# Fitting a helical minibinder to a DUF4878 protein from Halonotius

The surface we are looking at belongs to a DUF4878 domain-containing protein from Halonotius. It brings together aromatic side chains, a stretch of strand with an accessible backbone, and acidic residues around the edges. Across it lies a binder of 68 residues in three helices. All the structures and outcomes here are computed, and none has been measured.

Target sequence: MRRRQILTASAMAMAGLAGCTGGDSTNEADTEGSPVVTTVEEFYTTLYENNDIEGANAMYHPDTESREMRPSDFEPFGGIESIKATIVSTEVVSQTDSTAEVHVEVTYNTPLGSATNEDWLTMRTNDGEWFVDYYLSDEARSDMSQAEIEEVMNQS

Starting binder sequence: QEEEEERKKLEKRLKLLLRFYRRMMNSNGHSPHAFNLLRFIIRHLLKKAGFDDPSIRRILRQAIRSAR

Co-folded model of the target and the binder:
Amino acid sequence: MRRRQILTASAMAMAGLAGCTGGDSTNEADTEGSPVVTTVEEFYTTLYENNDIEGANAMYHPDTESREMRPSDFEPFGGIESIKATIVSTEVVSQTDSTAEVHVEVTYNTPLGSATNEDWLTMRTNDGEWFVDYYLSDEARSDMSQAEIEEVMNQS
Amino acid sequence: QEEEEERKKLEKRLKLLLRFYRRMMNSNGHSPHAFNLLRFIIRHLLKKAGFDDPSIRRILRQAIRSAR
């Protein structure tokens, strides 16, 4: 017991388990440890894999000023079912207890072509659950004045 | 010949997409997500057609102004 446990503890603490212990704690936490990232990924899956516009709209924060998506919004592409979105990477740019800014590198495959874009999502909690508040790409922001951005994001 | 046919298809598609883009800006009900997706695809197609970034920005800004 003493010799085997001491050697086991030393070997584990020194290389494999020290990294594994940190990794295990991180892995256990990371399995749940990015609820905001999980929500973002669920938003894309709901919309583009399940083709569930209503389900994705339900993921908007209750107090969002974003307008709900409609089936007609996707008509230029042949409908939501014709669009595939593959997340390449997700980056949490900033996060507080109740808000986050998440940048998502997404490859869109559509009948009109395939390309990769960076989508910006502002996230907000309600009763401890993450919701999508706003969505605006970096390119759209750079092409618009602040007043125009507010108009697109806050127009009722 | 085949390049010319492809170019004509692309131009026709861009014309329709810019009309939808303008209509989306005129609508009180547009969604930022759907707006960004449409804008992204239009930019992609304009780049494929050979427009540079300044020209693309001008084309998209022009469509937004006409949205009034």

At the start, the binder's second helix makes most of the contacts. Its His33 sits against the target's Tyr48 and Tyr135, Leu37 and Ile41 meet the target's Phe77, and Phe40 covers the target's Tyr108 and neighbouring strand. The first helix touches the target's Pro76 and Leu112, while the third reaches its Asp143.

## 1. Positions 25, 34 and 40

We begin with M25D + A34F + F40E, which scores far below the starting design. The model cannot place this variant reliably. Originally, the binder's Met25 touches the target's Val152, Ala34 its Asp73, and Phe40 its Tyr108 and Ala115. Putting charges on nonpolar contacts could be costly, as could crowding the alanine's site.

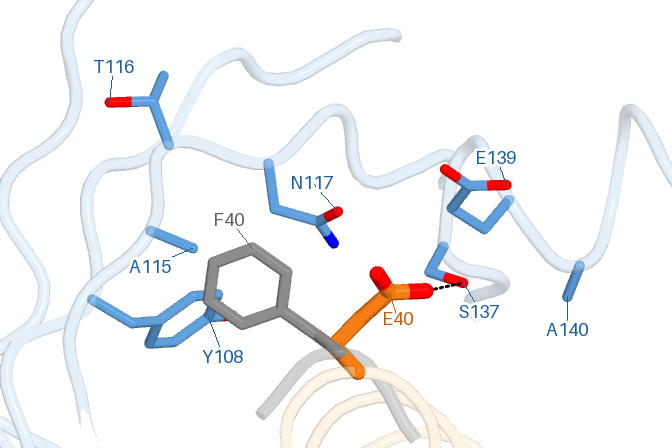
F40E beside the target's Tyr108, Ala115 and Asn117, with the old side chain gray, the new one orange and target residues blue. In every panel, a dashed line is a polar contact in that particular model; some don't hold up in repeat predictions, and the text doesn't count them.

## 2. Positions 33, 47 and 57

H33F + K47E + R57H is expected to hurt, and its placement is uncertain. Phenylalanine cannot keep the hydrogen bond from the binder's His33 to the target's Tyr48, and histidine is a poor substitute in Arg57's salt bridge to the target's Asp143. The binder's Lys47 only grazes the target's Glu139, but a glutamate might be repelled there.

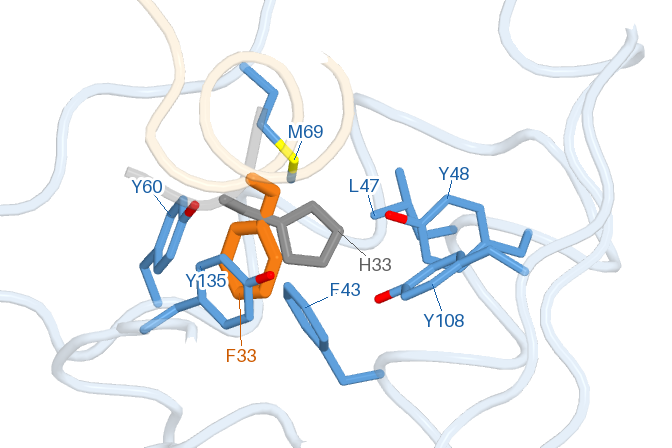
H33F among the target's Leu47, Tyr48, Met69 and Tyr135.

## 3. Positions 29, 37 and 40

With G29Q + L37W + F40I, the modelled interface deteriorates. No dependable arrangement emerges. The binder's Leu37 normally nestles among the target's Phe74, Phe77 and Tyr108, where tryptophan may be too large. Isoleucine also reshapes the binder's contact with Tyr108, and losing Gly29 may strain its loop.

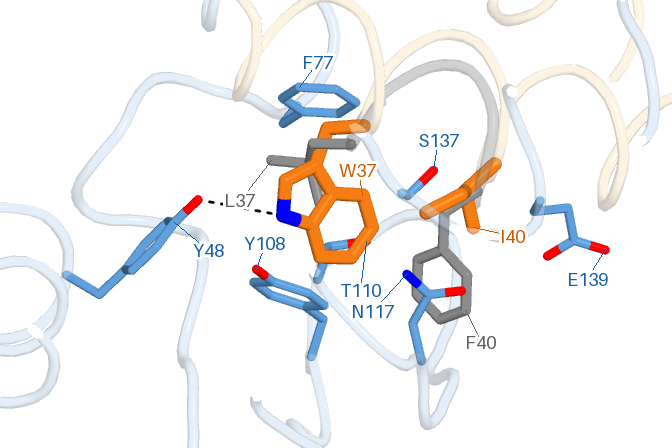
L37W + F40I near the target's Phe77, Tyr108 and Asn117.

## 4. Positions 32 and 40

Next comes P32E + F40L, and it scores above the starting design. The binder's Pro32 lay against the target's Ser66 and Met153. Glutamate instead touches the target's Tyr134 and hydrogen-bonds to the backbone of its Arg67.

The binder's Leu40 keeps the phenylalanine's contacts with the target's Tyr108, Ala115 and Asn117, giving up Thr116. Its smaller size may let the helix settle, since the binder's Ala34 now reaches the target's Phe74 and His44 bonds to the backbone of the target's Ser114. Either edit could be responsible, and both go into the best design so far.

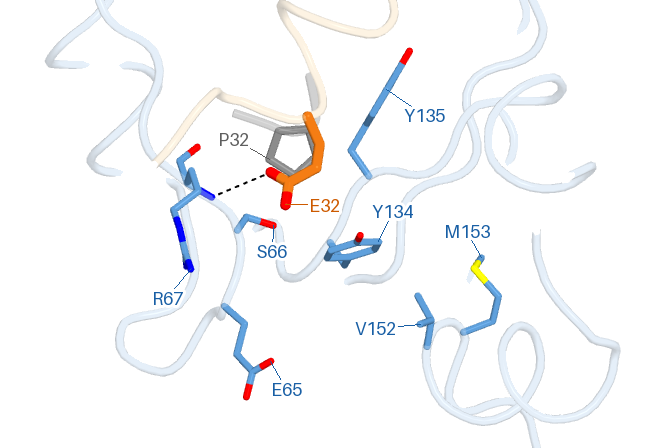
P32E beside the target's Ser66, Arg67, Tyr134 and Met153.

## 5. Positions 20 and 28

F20L + N28Q scores below the best design so far. The binder's Phe20 rested on the target's Pro76, which leucine hardly reaches, and Gln28 only brushes the target's Arg70. The binder shifts, and its Glu32 loses the bond to the target's Arg67. Aromatic rings stack well on proline, so the missing ring may contribute.

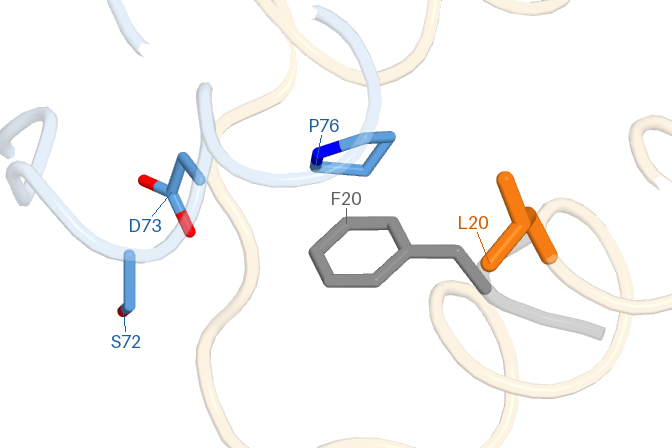
F20L near the target's Asp73 and Pro76.

## 6. Positions 32 and 37

For E32R + L37E, the modelled interface deteriorates sharply, and no trustworthy placement remains. The binder's Leu37 had been packed against the target's Phe77, Ile83 and Tyr108, an expensive place to bury a carboxylate. Reversing the charge of the binder's Glu32 probably also disrupts its bond to the target's Arg67 backbone.

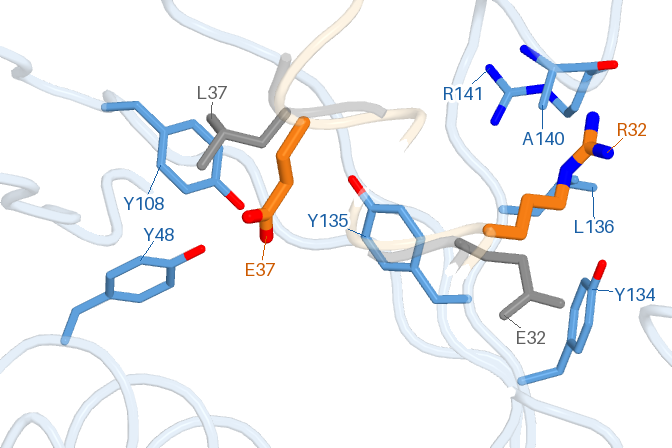
E32R + L37E laid onto the earlier design's pose, near the target's Tyr108, Tyr134 and Tyr135.

## 7. Position 39

On its own, R39Y is expected to hurt. The binder's Arg39 formed a salt bridge with the target's Glu139. Tyrosine still touches Glu139, extends to Ala140 and hydrogen-bonds to Asp143, so it actually contacts more of the target. I infer that this acidic edge favors the positive charge over the extra packing.

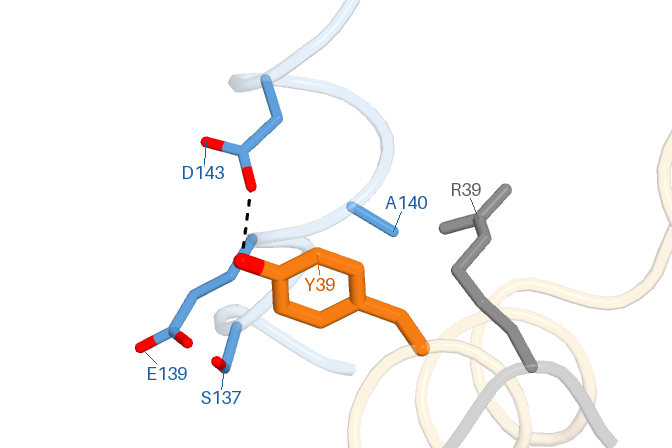
R39Y beside the target's Glu139, Ala140 and Asp143.

## 8. Positions 34, 40 and 44

The variant A34P + L40P + H44E scores far below the best design so far. Its position on the target is unresolved. Proline cannot donate a backbone hydrogen bond, so two of them probably distort the binder's main contact helix. That would disturb its packing on the target's Phe74 and Tyr108, while replacing His44 endangers the bond to the target's Ser114.

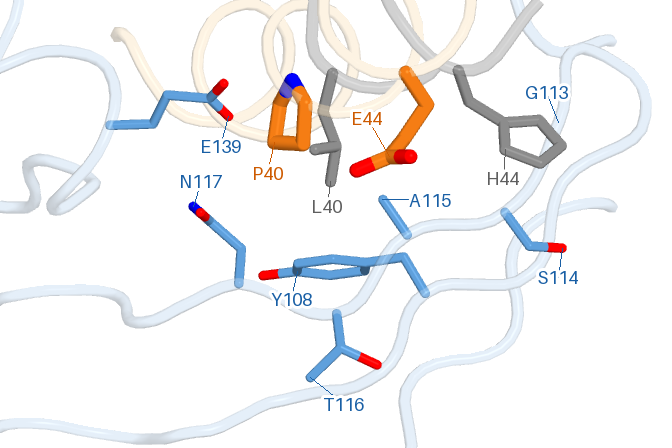
L40P + H44E along the target's Tyr108, Ser114, Ala115 and Asn117.

## 9. Position 36

With N36D alone, the modelled interface deteriorates. The binder's Asn36 lay against the target's Tyr135 and Ser137, hydrogen-bonding to the serine, but aspartate makes only glancing contact with either. The shapes are nearly identical, so chemistry is the likely cause: aspartate lacks the amide's hydrogen bond donor and brings negative charge near the target's Asp138.

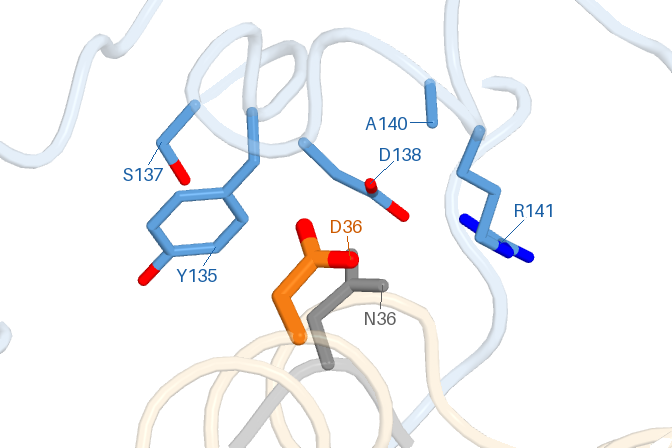
N36D near the target's Tyr135, Ser137 and Asp138.

## 10. Positions 29, 30 and 34

G29A + H30D + A34Q is expected to hurt badly. The binder's Gln34 keeps the alanine's contacts with the target's Asp73 and Phe74, adding Met69 and a hydrogen bond to Asp73. Yet the binder shifts, and its Ser31 and His33 both leave the target's Met69. The longer side chain may act as a wedge. The two loop positions had only faint contact near the target's Arg67, but their edits could alter the loop's shape.

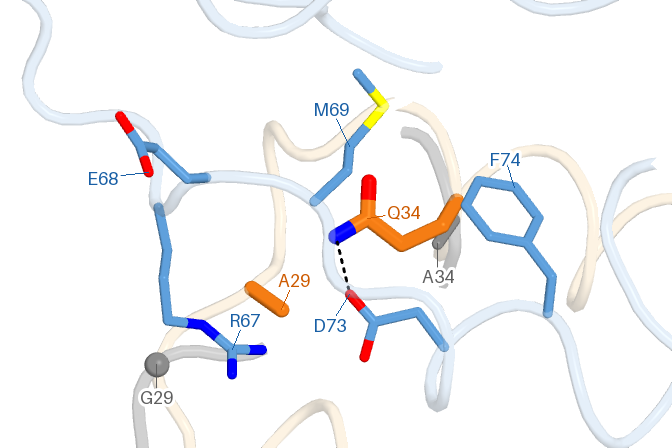
G29A + A34Q beside the target's Arg67, Met69, Asp73 and Phe74.

## 11. Position 40

L40M scores below the best design so far. Like the leucine, the binder's methionine lies on the target's Tyr108, Ala115 and Asn117, so the contacts do not explain the difference. Perhaps the more flexible chain costs more to hold in place.

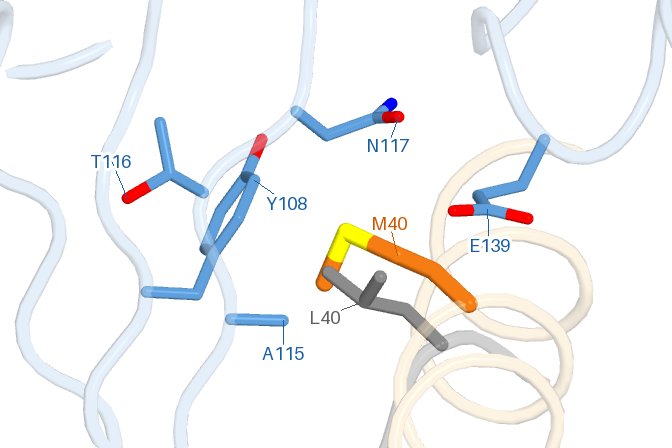
L40M against the target's Tyr108, Ala115 and Asn117.

## 12. Positions 37, 40 and 41

Under L37Q + L40S + I41Y, the modelled interface deteriorates severely, leaving no credible docking. These binder positions formed a continuous nonpolar face over the target's Phe77, Tyr108 and Leu112. Glutamine and serine probably weaken that face, and we cannot separate out what the tyrosine does.

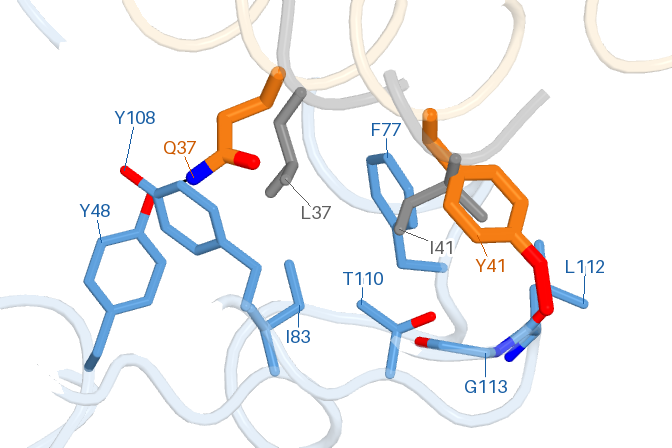
L37Q + I41Y near the target's Phe77, Ile83, Tyr108 and Leu112.

## 13. Positions 32, 34 and 43

E32A + A34E + R43Y is expected to hurt considerably. The model settles on no reliable fit. Glutamate at binder position 34 would face the target's Asp73, inviting both crowding and repulsion. The other edits remove the side chains that bonded to the target's Arg67 backbone and paired with its Glu139.

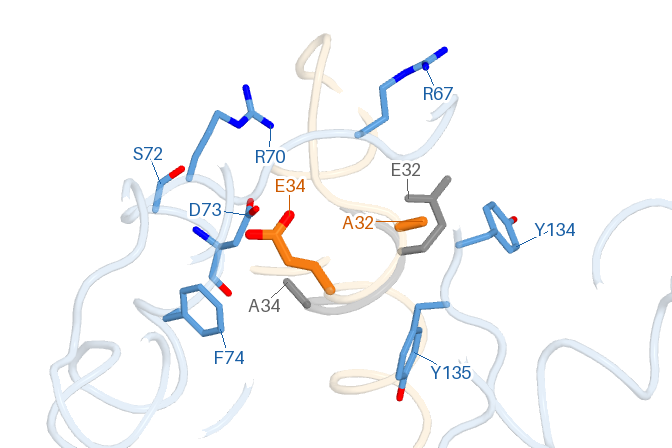
E32A + A34E laid onto the earlier design's pose, near the target's Arg67, Asp73 and Phe74.

## 14. Positions 31, 34 and 39

Now take S31Y + A34K + R39I, which scores far below the best design so far. The placement is again doubtful. Lysine might seem a good partner for the target's Asp73, but room at binder position 34 may matter more than charge. Tyrosine also adds bulk where the binder's Ser31 met the target's Met69, and isoleucine cannot keep Arg39's salt bridge to the target's Glu139.

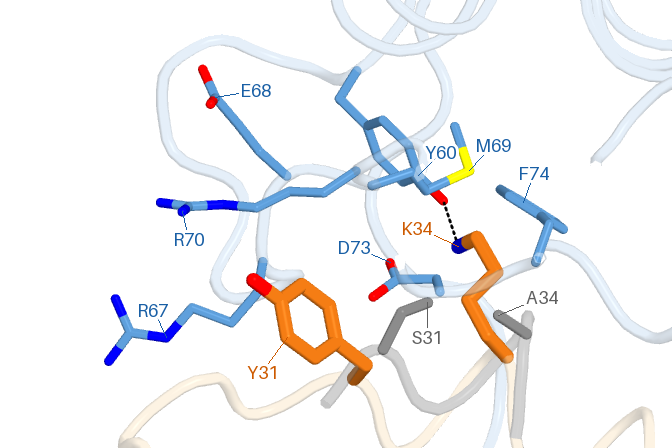
S31Y + A34K beside the target's Met69, Asp73 and Phe74.

## 15. Position 41

With I41F, the modelled interface improves. The binder's Ile41 touched the target's Phe77, Thr110 and Leu112. Phenylalanine keeps those contacts and spreads onto Tyr108, Gly113, Ser114 and Ala115. The ring appears to fill a hollow between the target's aromatic patch and its strand. Because this edit comes alone, we can give it the credit, and it joins the best design so far.

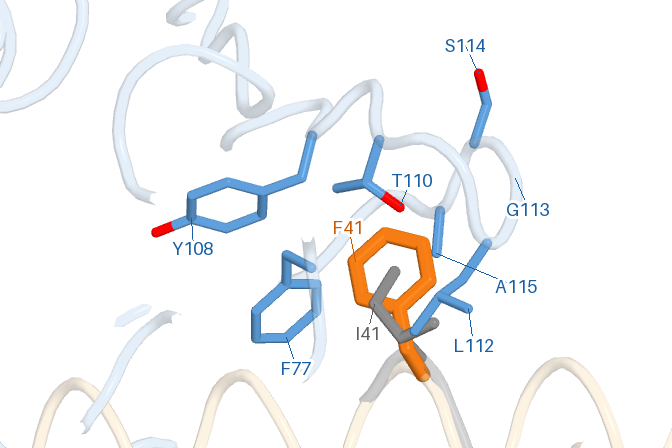
I41F among the target's Phe77, Tyr108, Thr110, Leu112 and Ala115.

## 16. Position 33

H33L scores about level with the best design so far. The binder gives up its hydrogen bond to the target's Tyr48. Leucine stays against the target's Met69 and Tyr135 and adds its Phe43, Leu47 and Phe74. Nonpolar packing seems to compensate for the lost bond, and the histidine is retained.

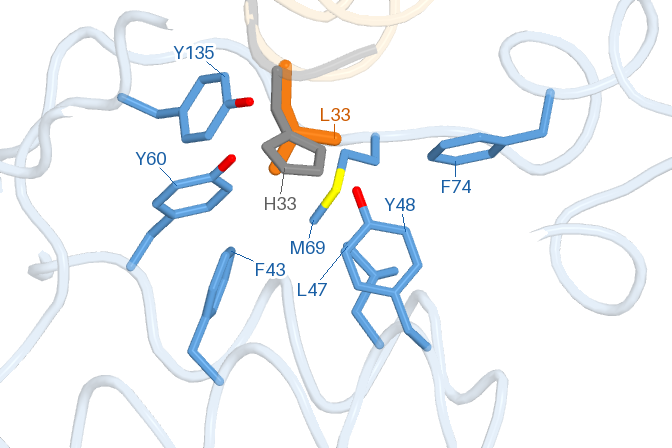
H33L among the target's Phe43, Leu47, Tyr48, Phe74 and Tyr135.

## 17. Positions 36, 39 and 41

N36D + R39L + F41I is expected to hurt a great deal. Back at isoleucine, binder position 41 holds on to only the target's Leu112. The binder's Leu39 has no lasting contact, whereas the arginine had been paired with the target's Asp143. The binder's Asp36 leaves the target's Tyr135 and gains a salt bridge to its Arg141, apparently too little compensation. This agrees with the single edits at these positions.

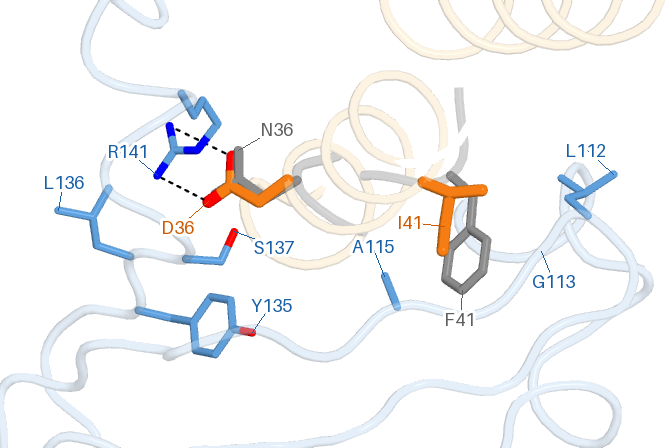
N36D + F41I near the target's Leu112, Tyr135, Ser137 and Arg141.

## 18. Positions 20, 43 and 44

F20Y + R43A + H44K scores above the best design so far. Where the binder's His44 touched the target's Ala115, lysine runs along Gly113, Ser114 and Ala115 and hydrogen-bonds to the Ser114 backbone. The binder's Tyr20 keeps a ring on the target's Pro76 but leaves Glu75. Its Ala43 gives up the salt bridge to the target's Glu139, while Glu32 trades the target's Arg67 for a bond to Ser137. The lysine is a plausible contributor, though no variant isolates it, and all three edits are kept.

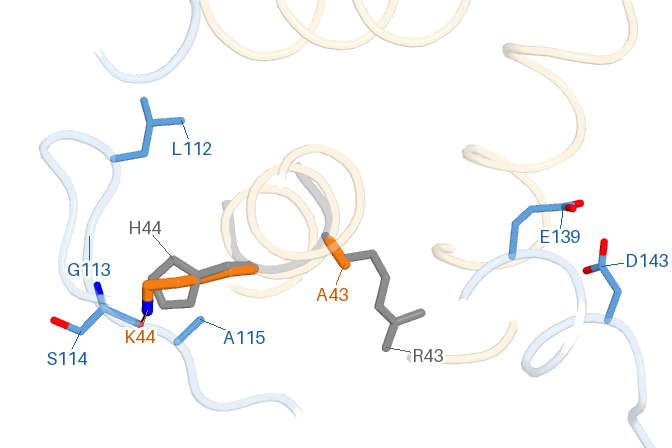
R43A + H44K near the target's Gly113, Ser114, Ala115 and Glu139.

## What this target wants from a binder

The best design overall carries F20Y + P32E + F40L + I41F + R43A + H44K. It scores far above the start, and its interface is predicted with confidence.

Final binder sequence: QEEEEERKKLEKRLKLLLRYYRRMMNSNGHSEHAFNLLRLFIAKLLKKAGFDDPSIRRILRQAIRSAR

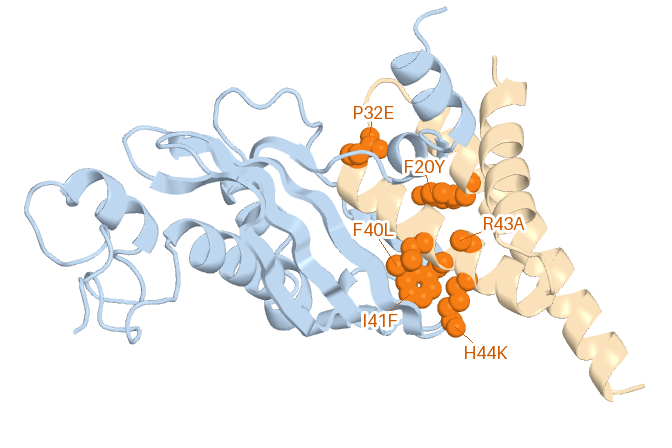
The whole final complex, with the target pale blue, the binder pale orange and side chains that differ from the start as orange spheres.

The predictions favor a nonpolar face on an unbroken second helix, covering the target's Phe77, Tyr108 and adjoining strand. The clearest preferences on the binder are phenylalanine over isoleucine at 41 and leucine over methionine at 40. Leu37 and a small Ala34 also look worth keeping, although their replacements always came with other edits.

Around that core, the predictions favor the binder's Asn36 beside the target's Ser137 and its Arg39 facing the acidic edge. Binder position 33 accepts histidine or leucine. Glu32, Lys44 and an aromatic ring at 20 have support only from combined edits, and the salt bridge from position 43 appears dispensable.

The predictions argue against charged or polar residues in the nonpolar face, prolines in the middle of the helix, bulk at binder position 34 and aspartate at 36. On this surface, an added contact seems to help only when its shape and charge suit the site.